# An antibody Fv against a helix-turn-helix regulator

The starting design is an antibody Fv modelled against a helix-turn-helix transcriptional regulator from Mammaliicoccus. Its heavy chain lays mostly hydrophobic side chains across the target's helices, while its light chain makes polar contacts alongside.

Target sequence: MNKLKELRLENKYTQIKLSEVLNIPKSTYASYEQEHRSLPIKVAIILGDLYGVDWKIFLRNKYAIRTMKYITRTLDLFD

Starting design: VH: EVQLVESGGGLVKPGGSLRLSCAASGYTDDGYFAHWVRQAPGKGLEWIGYIFAKFGLIHYNEKFKTRFTISVDKAKNSAYLQMNSLRAEDTAVYYCTRSDLKISGLPYWGQGTLVTVSS VL: DIQMTQSPSSLSASVGDRVTITCRASEDVDDDVAWYQQKPGKVPKLLIYDTSNLQTGVPSRFSGTGSGTDYTLTISSLQPEDVATYFCQQNEYLPYTFGQGTKLEIK

A model of the two together, with the target as the first chain:
Amino acid sequence: MNKLKELRLENKYTQIKLSEVLNIPKSTYASYEQEHRSLPIKVAIILGDLYGVDWKIFLRNKYAIRTMKYITRTLDLFD
Amino acid sequence: EVQLVESGGGLVKPGGSLRLSCAASGYTDDGYFAHWVRQAPGKGLEWIGYIFAKFGLIHYNEKFKTRFTISVDKAKNSAYLQMNSLRAEDTAVYYCTRSDLKISGLPYWGQGTLVTVSS
Amino acid sequence: DIQMTQSPSSLSASVGDRVTITCRASEDVDDDVAWYQQKPGKVPKLLIYDTSNLQTGVPSRFSGTGSGTDYTLTISSLQPEDVATYFCQQNEYLPYTFGQGTKLEIK
Repeated sequence: MNKLKELRLENKYTQIKLSEVLNIPKSTYASYEQEHRSLPIKVAIILGDLYGVDWKIFLRNKYAIRTMKYITRTLDLFD
Repeated sequence: EVQLVESGGGLVKPGGSLRLSCAASGYTDDGYFAHWVRQAPGKGLEWIGYIFAKFGLIHYNEKFKTRFTISVDKAKNSAYLQMNSLRAEDTAVYYCTRSDLKISGLPYWGQGTLVTVSS
Repeated sequence: DIQMTQSPSSLSASVGDRVTITCRASEDVDDDVAWYQQKPGKVPKLLIYDTSNLQTGVPSRFSGTGSGTDYTLTISSLQPEDVATYFCQQNEYLPYTFGQGTKLEIK
């Protein structure tokens, strides 16, 4: 379960209400939860504000996770 | 837990304006939708629109968008409906309602305020 | 706009009867249907949300079911205090729209 779906279910929010707050179609929001479509940064920031969390936690696609791990290891080597 | 009280209704001539207020008690969180719904005498319910208080995002029924404006004052825990260019067909009881992100229905309703548009 | 068509428009039933009110949407509304009760001279009250979820404080004799375009409100054993007009509402598509209402009376 990705972080987007996890937080929605923990708060008992509905996909339809979130899509209205984000001003996007419900099917578009659903596609972000299904990982059929990458979550735009602007949408992640709005959701971070809504949930009171760091919006970067929503960027858990394959590229973002690998890039973060690579950057962390590289920085550790030069610190 | 929330109580809603509408005010500002009354008699107004066609072409006139009126501002309705909706005061809420028992709420401090801004994660709510404030809606306006009307009911003409002996008729059904008609959704006007809402504002999501936290972001100020407004959705209108397009039927009303050019003449009606929804706003909130979060400090006063109040929502407003500004109605302009009023017509006889706008005669109705106007309800404020509130909902949140958890359900798709309208759980909280005020007692309504009557607007009569007549010469 | 999504049209919500209720049937019947009115009915009379006896205390203890099972009452069924239906609502048909002009398009699939993906279970985003709510039901309201409006007693004479009172404001609407939410009964059911998301097709089948009973709102807090609503008697368990009320239930909802349906999918797609067809939705149903059921009162399992009619009580005298259930005299009201009942409205369905979809909130899958903006603008939100209500059915025209079903007036329920006791014989």

Residues are numbered sequentially along each chain, not by an antibody convention. Those marked heavy or light belong to the binder. Heavy CDR-H2 covers target Val21, Ile46 and Leu50, and heavy Leu101 of CDR-H3 nestles among target Tyr13, Lys17, Leu18 and Leu50. Three light-chain carboxylates surround target Lys26, and both chains hydrogen-bond to target Glu20.

All structures and binding effects here are model predictions, not experimental findings.

## The light chain at target Lys26 and Glu20

The first mutant, light D30N, replaces an aspartate that forms a salt bridge with target Lys26. With this mutation, the model suggests, the binder may well bind far less avidly. The asparagine only grazes Lys26. Since the two side chains are similar in shape, the missing charge is the likely cause.

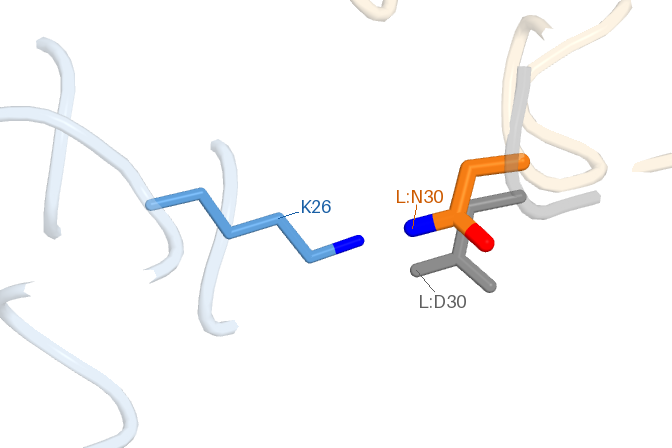
Light D30N beside target Lys26, with the old side chain gray, the new one orange and target residues blue. In every panel, a dashed line is a polar contact in that particular model; some don't hold up in repeat predictions, and the text doesn't count them.

Light D32N makes the same substitution at a second salt bridge to target Lys26. If we introduce it, what we see is tighter predicted binding, and this mutant becomes the running best. The asparagine merely brushes target Ile16 and Lys26, while heavy Lys54 gains contact with target Asp49. These contacts do not readily explain the gain, but the two aspartates appear not to be equivalent.

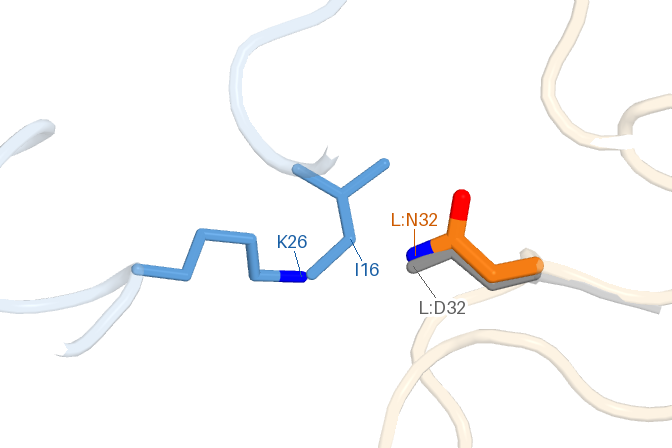
Light D32N with target Ile16 and Lys26.

Light Tyr96 hydrogen-bonds to target Lys17 and Glu20 and rests against the latter. Light Y96W: a far worse predicted binder. The model cannot place the complex reliably. Tryptophan lacks the hydroxyl, and its larger ring probably fits this polar site poorly.

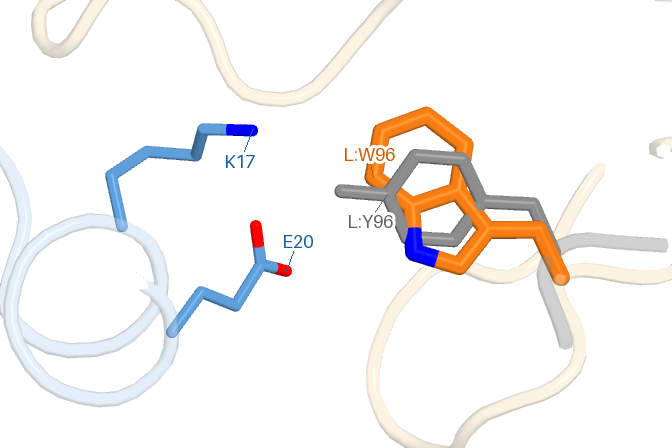
Light Y96W with target Lys17 and Glu20.

The next mutant combines light N32M, L94H and Y96D. Light Asn32 skims target Ile16 and Lys26, light Leu94 skims Glu20, and light Tyr96 bonds to Lys17 and Glu20. With all three mutations, predicted binding may well be much weaker. The methionine meets Ile16 and the histidine meets Glu20, but the aspartate finds no stable partner, and heavy Tyr50 and His59 lose their bonds to Glu20. Disruption around that glutamate is a plausible cause, though no one mutation can be singled out.

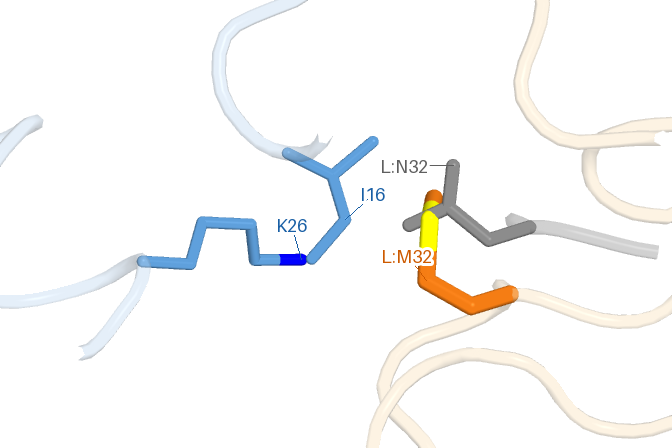
Light N32M with target Ile16 and Lys26.

## The heavy chain around target Val21 and Leu50

Heavy L57F enlarges a leucine that lies against target Val21. If we introduce it, the model gives looser binding. The ring keeps Val21 and reaches target Asn23, while heavy Lys54 loses Asp49. The extra bulk may shift the loop, offsetting the added contact.

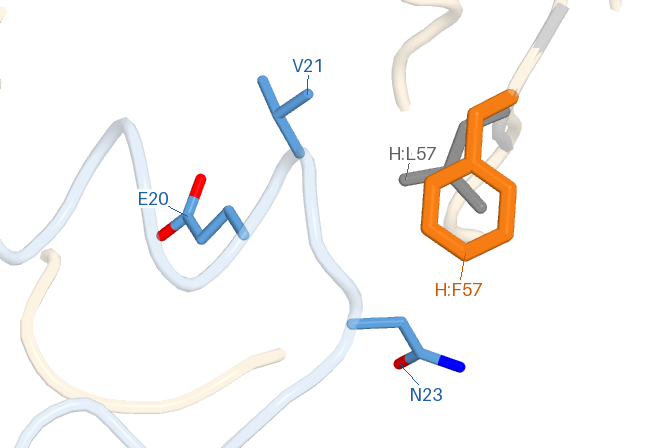
Heavy L57F with target Glu20, Val21 and Asn23.

Heavy Lys54 touches target Asp49 and Leu50, heavy Phe55 covers both along with Val21 and Ile46, and light Asn91 just reaches Ile16 and Glu20. Heavy K54H and F55K with light N91D: a much worse binder in the model. No dependable pose emerges. A lysine on the hydrophobic patch and an aspartate near Glu20 could both be costly.

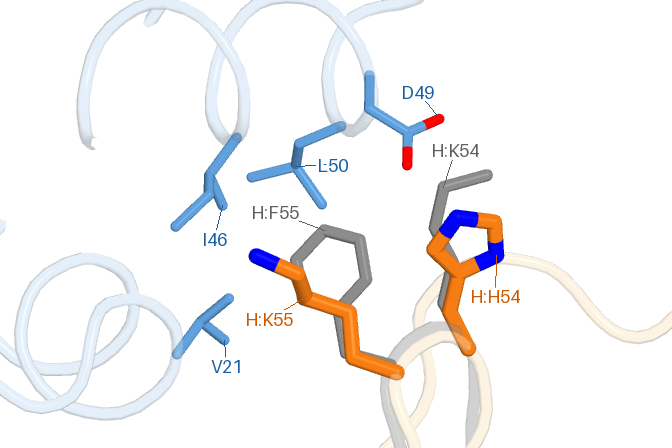
Heavy F55K and K54H, laid onto the earlier design's pose, with target Val21, Ile46, Asp49 and Leu50.

Heavy F33N, Y50P and L57I alter a phenylalanine lying on target Lys17 and Val21, a tyrosine bonded to Glu20, and the leucine on Val21. With these, the binder is expected to bind far less avidly. Its placement becomes uncertain. Removing two rings probably hollows out the interface, and proline may also distort the backbone.

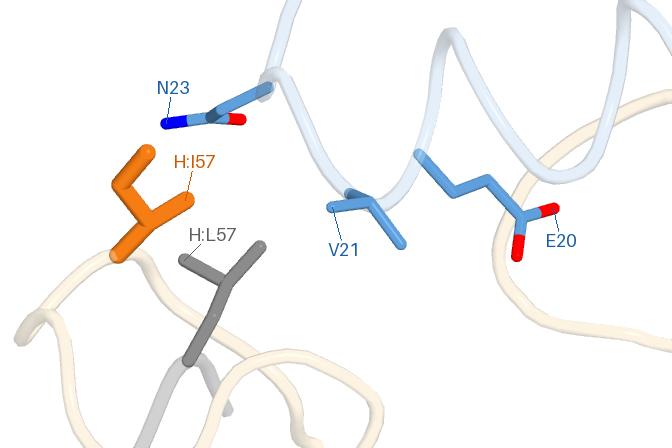
Heavy L57I, laid onto the earlier design's pose, with target Glu20, Val21 and Asn23.

Next come heavy F52M, L57W and L101K. Heavy Phe52 touches target Val21 and Leu50, and heavy Leu57 touches Val21. Heavy Leu101 fills its niche among Tyr13, Lys17, Leu18 and Leu50, and bonds backbone to backbone with Thr14. If we introduce all three, predicted binding is much looser, with no convincing pose. Burying a positive charge beside Lys17 is one likely penalty.

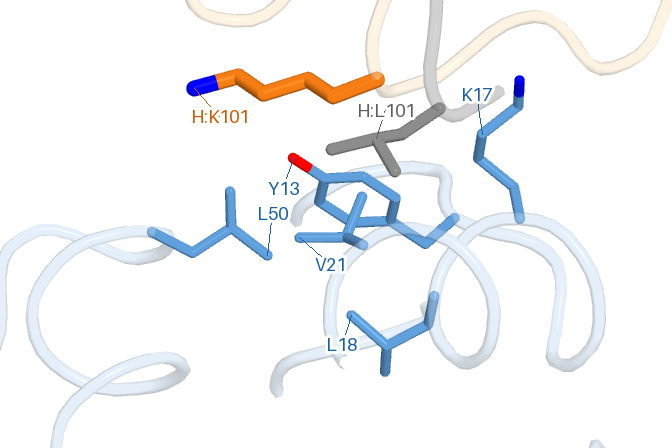
Heavy L101K with target Tyr13, Lys17, Leu18, Val21 and Leu50.

Another mutant revisits heavy Phe52 and Leu101, with those same contacts, and adds heavy Ser104, which grazes target Lys17. Heavy F52Y, L101H and S104G: a far worse computed binder. The pose is again unresolved. Polar groups may suit the two hydrophobic sites poorly, and glycine may loosen the loop.

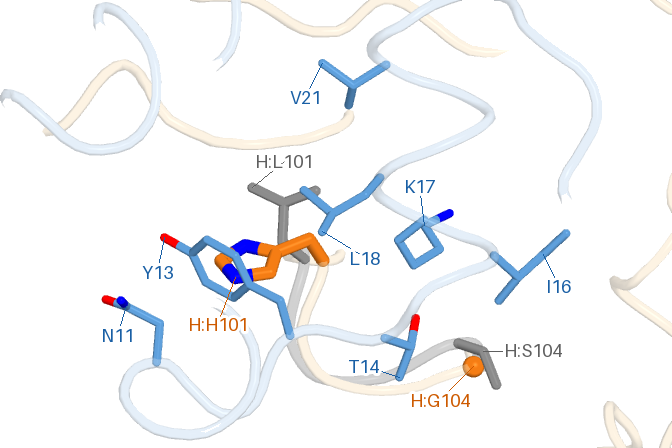
Heavy L101H and S104G, laid onto the earlier design's pose, with target residues including Tyr13, Lys17 and Leu18.

## Charged edges and the hydrophobic patch

Light D30Q, D50R and E92Q replace two salt-bridge partners of target Lys26 and an aspartate that skims Thr14. With these mutations, the binder may well bind much less avidly in the model. The glutamines barely reach Lys26, and the arginine stays marginal at Thr14. As the running best already carries light Asn32, all three original carboxylates around Lys26 are now gone, which probably accounts for much of the drop.

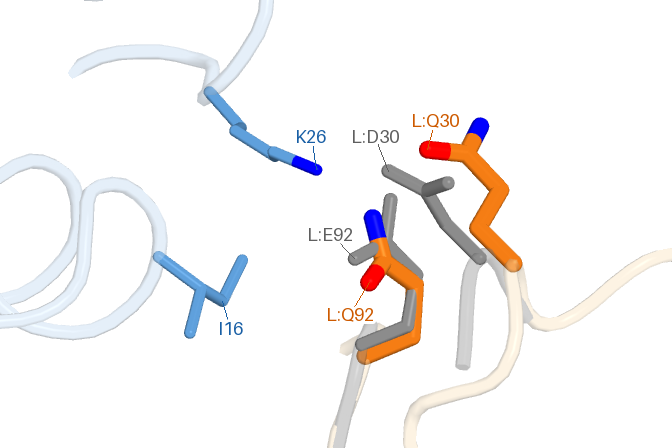
Light E92Q and D30Q with target Ile16 and Lys26.

Heavy F52N changes only the ring resting on target Val21 and Leu50. If we introduce it, what we see is far looser predicted binding. The model settles on no reliable pose. A small amide presumably cannot cover these aliphatic side chains, and here the loss traces to a single position.

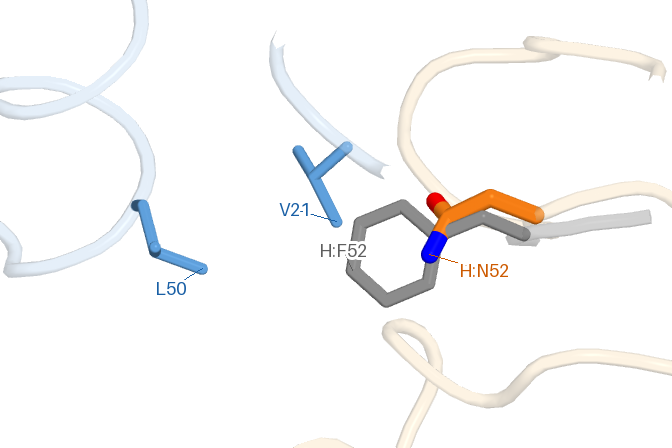
Heavy F52N with target Val21 and Leu50.

Heavy Tyr50 bonds to target Glu20, heavy Lys54 lies on Asp49 and Leu50, and light Asn32 brushes Ile16 and Lys26. Heavy Y50H and K54R with light N32G: a much worse predicted binder. The arginine bonds to the Leu50 backbone, but the histidine hardly reaches Glu20 and the glycine holds no lasting contact. Heavy His59 trades its bond with the Glu20 backbone for one with Asn23. The new bonds apparently do not repay the losses.

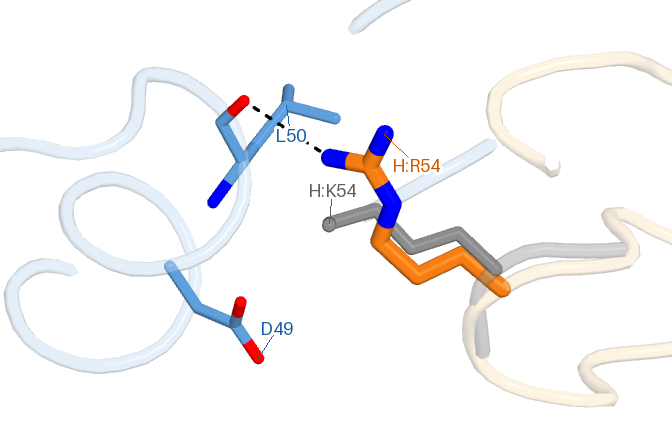
Heavy K54R with target Asp49 and Leu50.

Heavy F55Q replaces the ring spanning target Val21, Ile46, Asp49 and Leu50. With it, computed binding may well be weaker. Glutamine hydrogen-bonds to Asp49 and the Ile46 backbone but gives up the ring's packing, and heavy Lys54 loses Asp49. Hydrogen bonds alone seem a poor substitute for covering this patch.

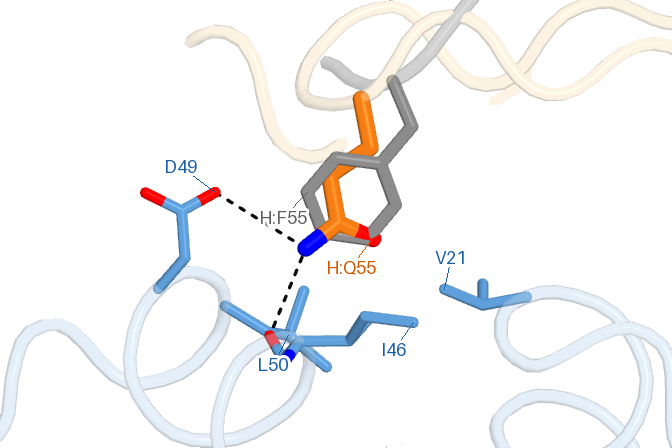
Heavy F55Q with target Val21, Ile46, Asp49 and Leu50.

Heavy H59Y, S99P and K102W change a histidine bonded to the target's Glu20 backbone, a serine grazing Lys17 and a lysine lying on Tyr13. If we introduce them, we expect much looser binding. No trustworthy pose remains. Proline might reshape CDR-H3, or the larger rings might crowd the interface.

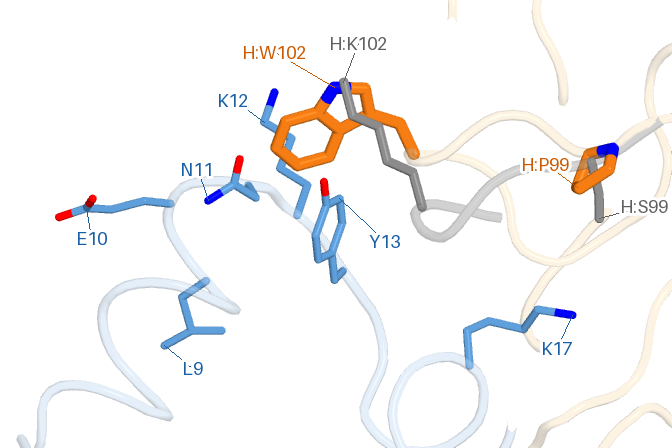
Heavy K102W and S99P, laid onto the earlier design's pose, with target residues including Lys12, Tyr13 and Lys17.

## Heavy CDR-H2 and the light-chain loops

Heavy Phe55 spans target Val21, Ile46, Asp49 and Leu50, while light Asn32 only brushes Ile16 and Lys26 and light Leu94 only brushes Glu20. Heavy F55Y with light N32E and L94K: a better predicted binder, and the new running best.

The tyrosine keeps a ring on Val21 and Ile46 while bonding to Asp49 and the Leu50 backbone. The glutamate lies along Ile16 and forms a salt bridge with Lys26, and the lysine forms one with Glu20. Heavy Tyr50 and His59 release their bonds to Glu20, His59 turns to Asn23, and heavy Ser99 bonds to Lys17. Each new side chain complements its neighbors, so all may contribute, but their shares are unknown.

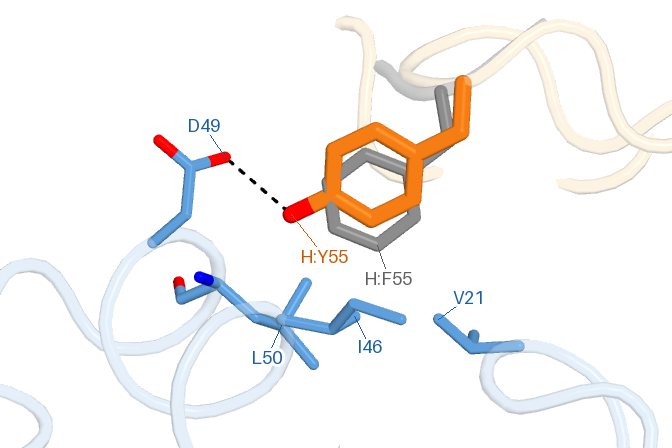
Heavy F55Y with target Val21, Ile46, Asp49 and Leu50.

On this background, heavy K54V with light N91L and Y96R replaces a lysine on target Leu50, an asparagine skimming Ile16 and Glu20, and the tyrosine bonded to Glu20. With these, the binder is predicted to bind far less avidly. Its position cannot be pinned down. Arginine could pair with Glu20, but may be repelled by target Lys17 and light Lys94.

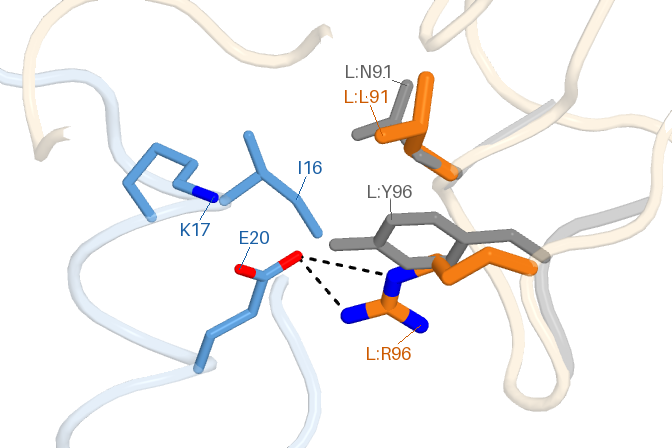
Light Y96R and N91L with target Ile16, Lys17 and Glu20.

Light E92Q, now alone, neutralizes one salt-bridge partner of target Lys26. If we introduce it, predicted binding holds about steady, and the mutation is not kept. The glutamine just touches Ile16 and Lys26, heavy Tyr50 regains its bond to Glu20, and heavy Leu57 loses contact with Asn23. Light Asp30 and Glu32 probably suffice to satisfy the lysine.

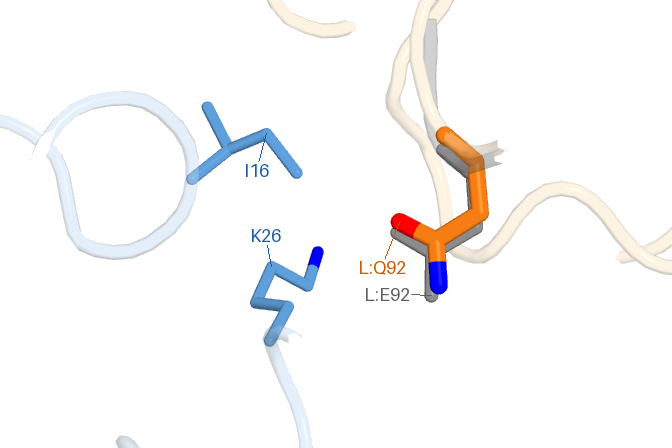
Light E92Q with target Ile16 and Lys26.

Heavy Tyr55 covers target Val21 and Ile46 and bonds to Asp49 and Leu50, heavy Leu57 touches Val21 and Asn23, and light Glu32 pairs with Lys26. Heavy Y55K and L57Y with light E32G: a far worse modelled binder. There is no secure pose. Losing both a ring and a salt bridge is a likely reason.

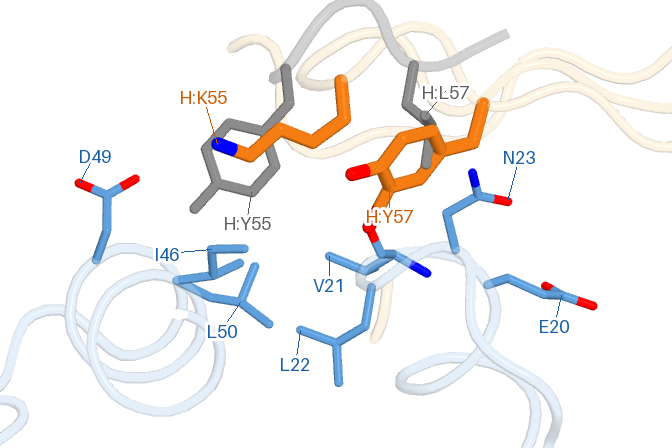
Heavy Y55K and L57Y with target residues including Val21, Asn23, Ile46, Asp49 and Leu50.

## The interface as a whole

The best design overall carries heavy F55Y, light D32E (by way of asparagine) and light L94K. It is predicted to bind better than the starting design, and its interface is modelled with confidence.

Final design: VH: EVQLVESGGGLVKPGGSLRLSCAASGYTDDGYFAHWVRQAPGKGLEWIGYIFAKYGLIHYNEKFKTRFTISVDKAKNSAYLQMNSLRAEDTAVYYCTRSDLKISGLPYWGQGTLVTVSS VL: DIQMTQSPSSLSASVGDRVTITCRASEDVDDEVAWYQQKPGKVPKLLIYDTSNLQTGVPSRFSGTGSGTDYTLTISSLQPEDVATYFCQQNEYKPYTFGQGTKLEIK

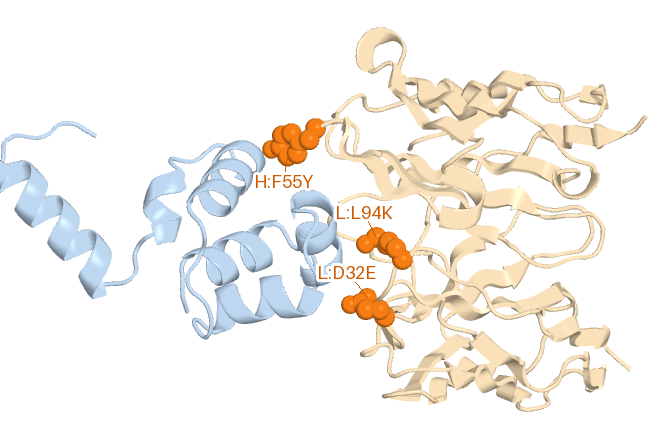
The final complex, with the target pale blue, the binder pale orange and side chains that differ from the start as orange spheres.

The predictions favor hydrophobic cover over target Val21, Ile46 and Leu50: phenylalanine at heavy 52, a ring at heavy 55, where tyrosine can also hydrogen-bond, and leucine rather than phenylalanine at heavy 57. Heavy Phe33 and Leu101 also look worth keeping, although they are changed only in combinations.

Around that core, the predictions favor complementary polar groups. Target Lys26 calls above all for aspartate at light 30. Glutamate at light 32 accompanies the best result, and with it in place the charge at light 92 appears dispensable. Target Glu20 is well served by tyrosine at light 96 and, probably, lysine at light 94. The changes to avoid are neutralizing light Asp30, replacing light Tyr96, and exchanging the heavy chain's central rings for polar or charged side chains without a ring.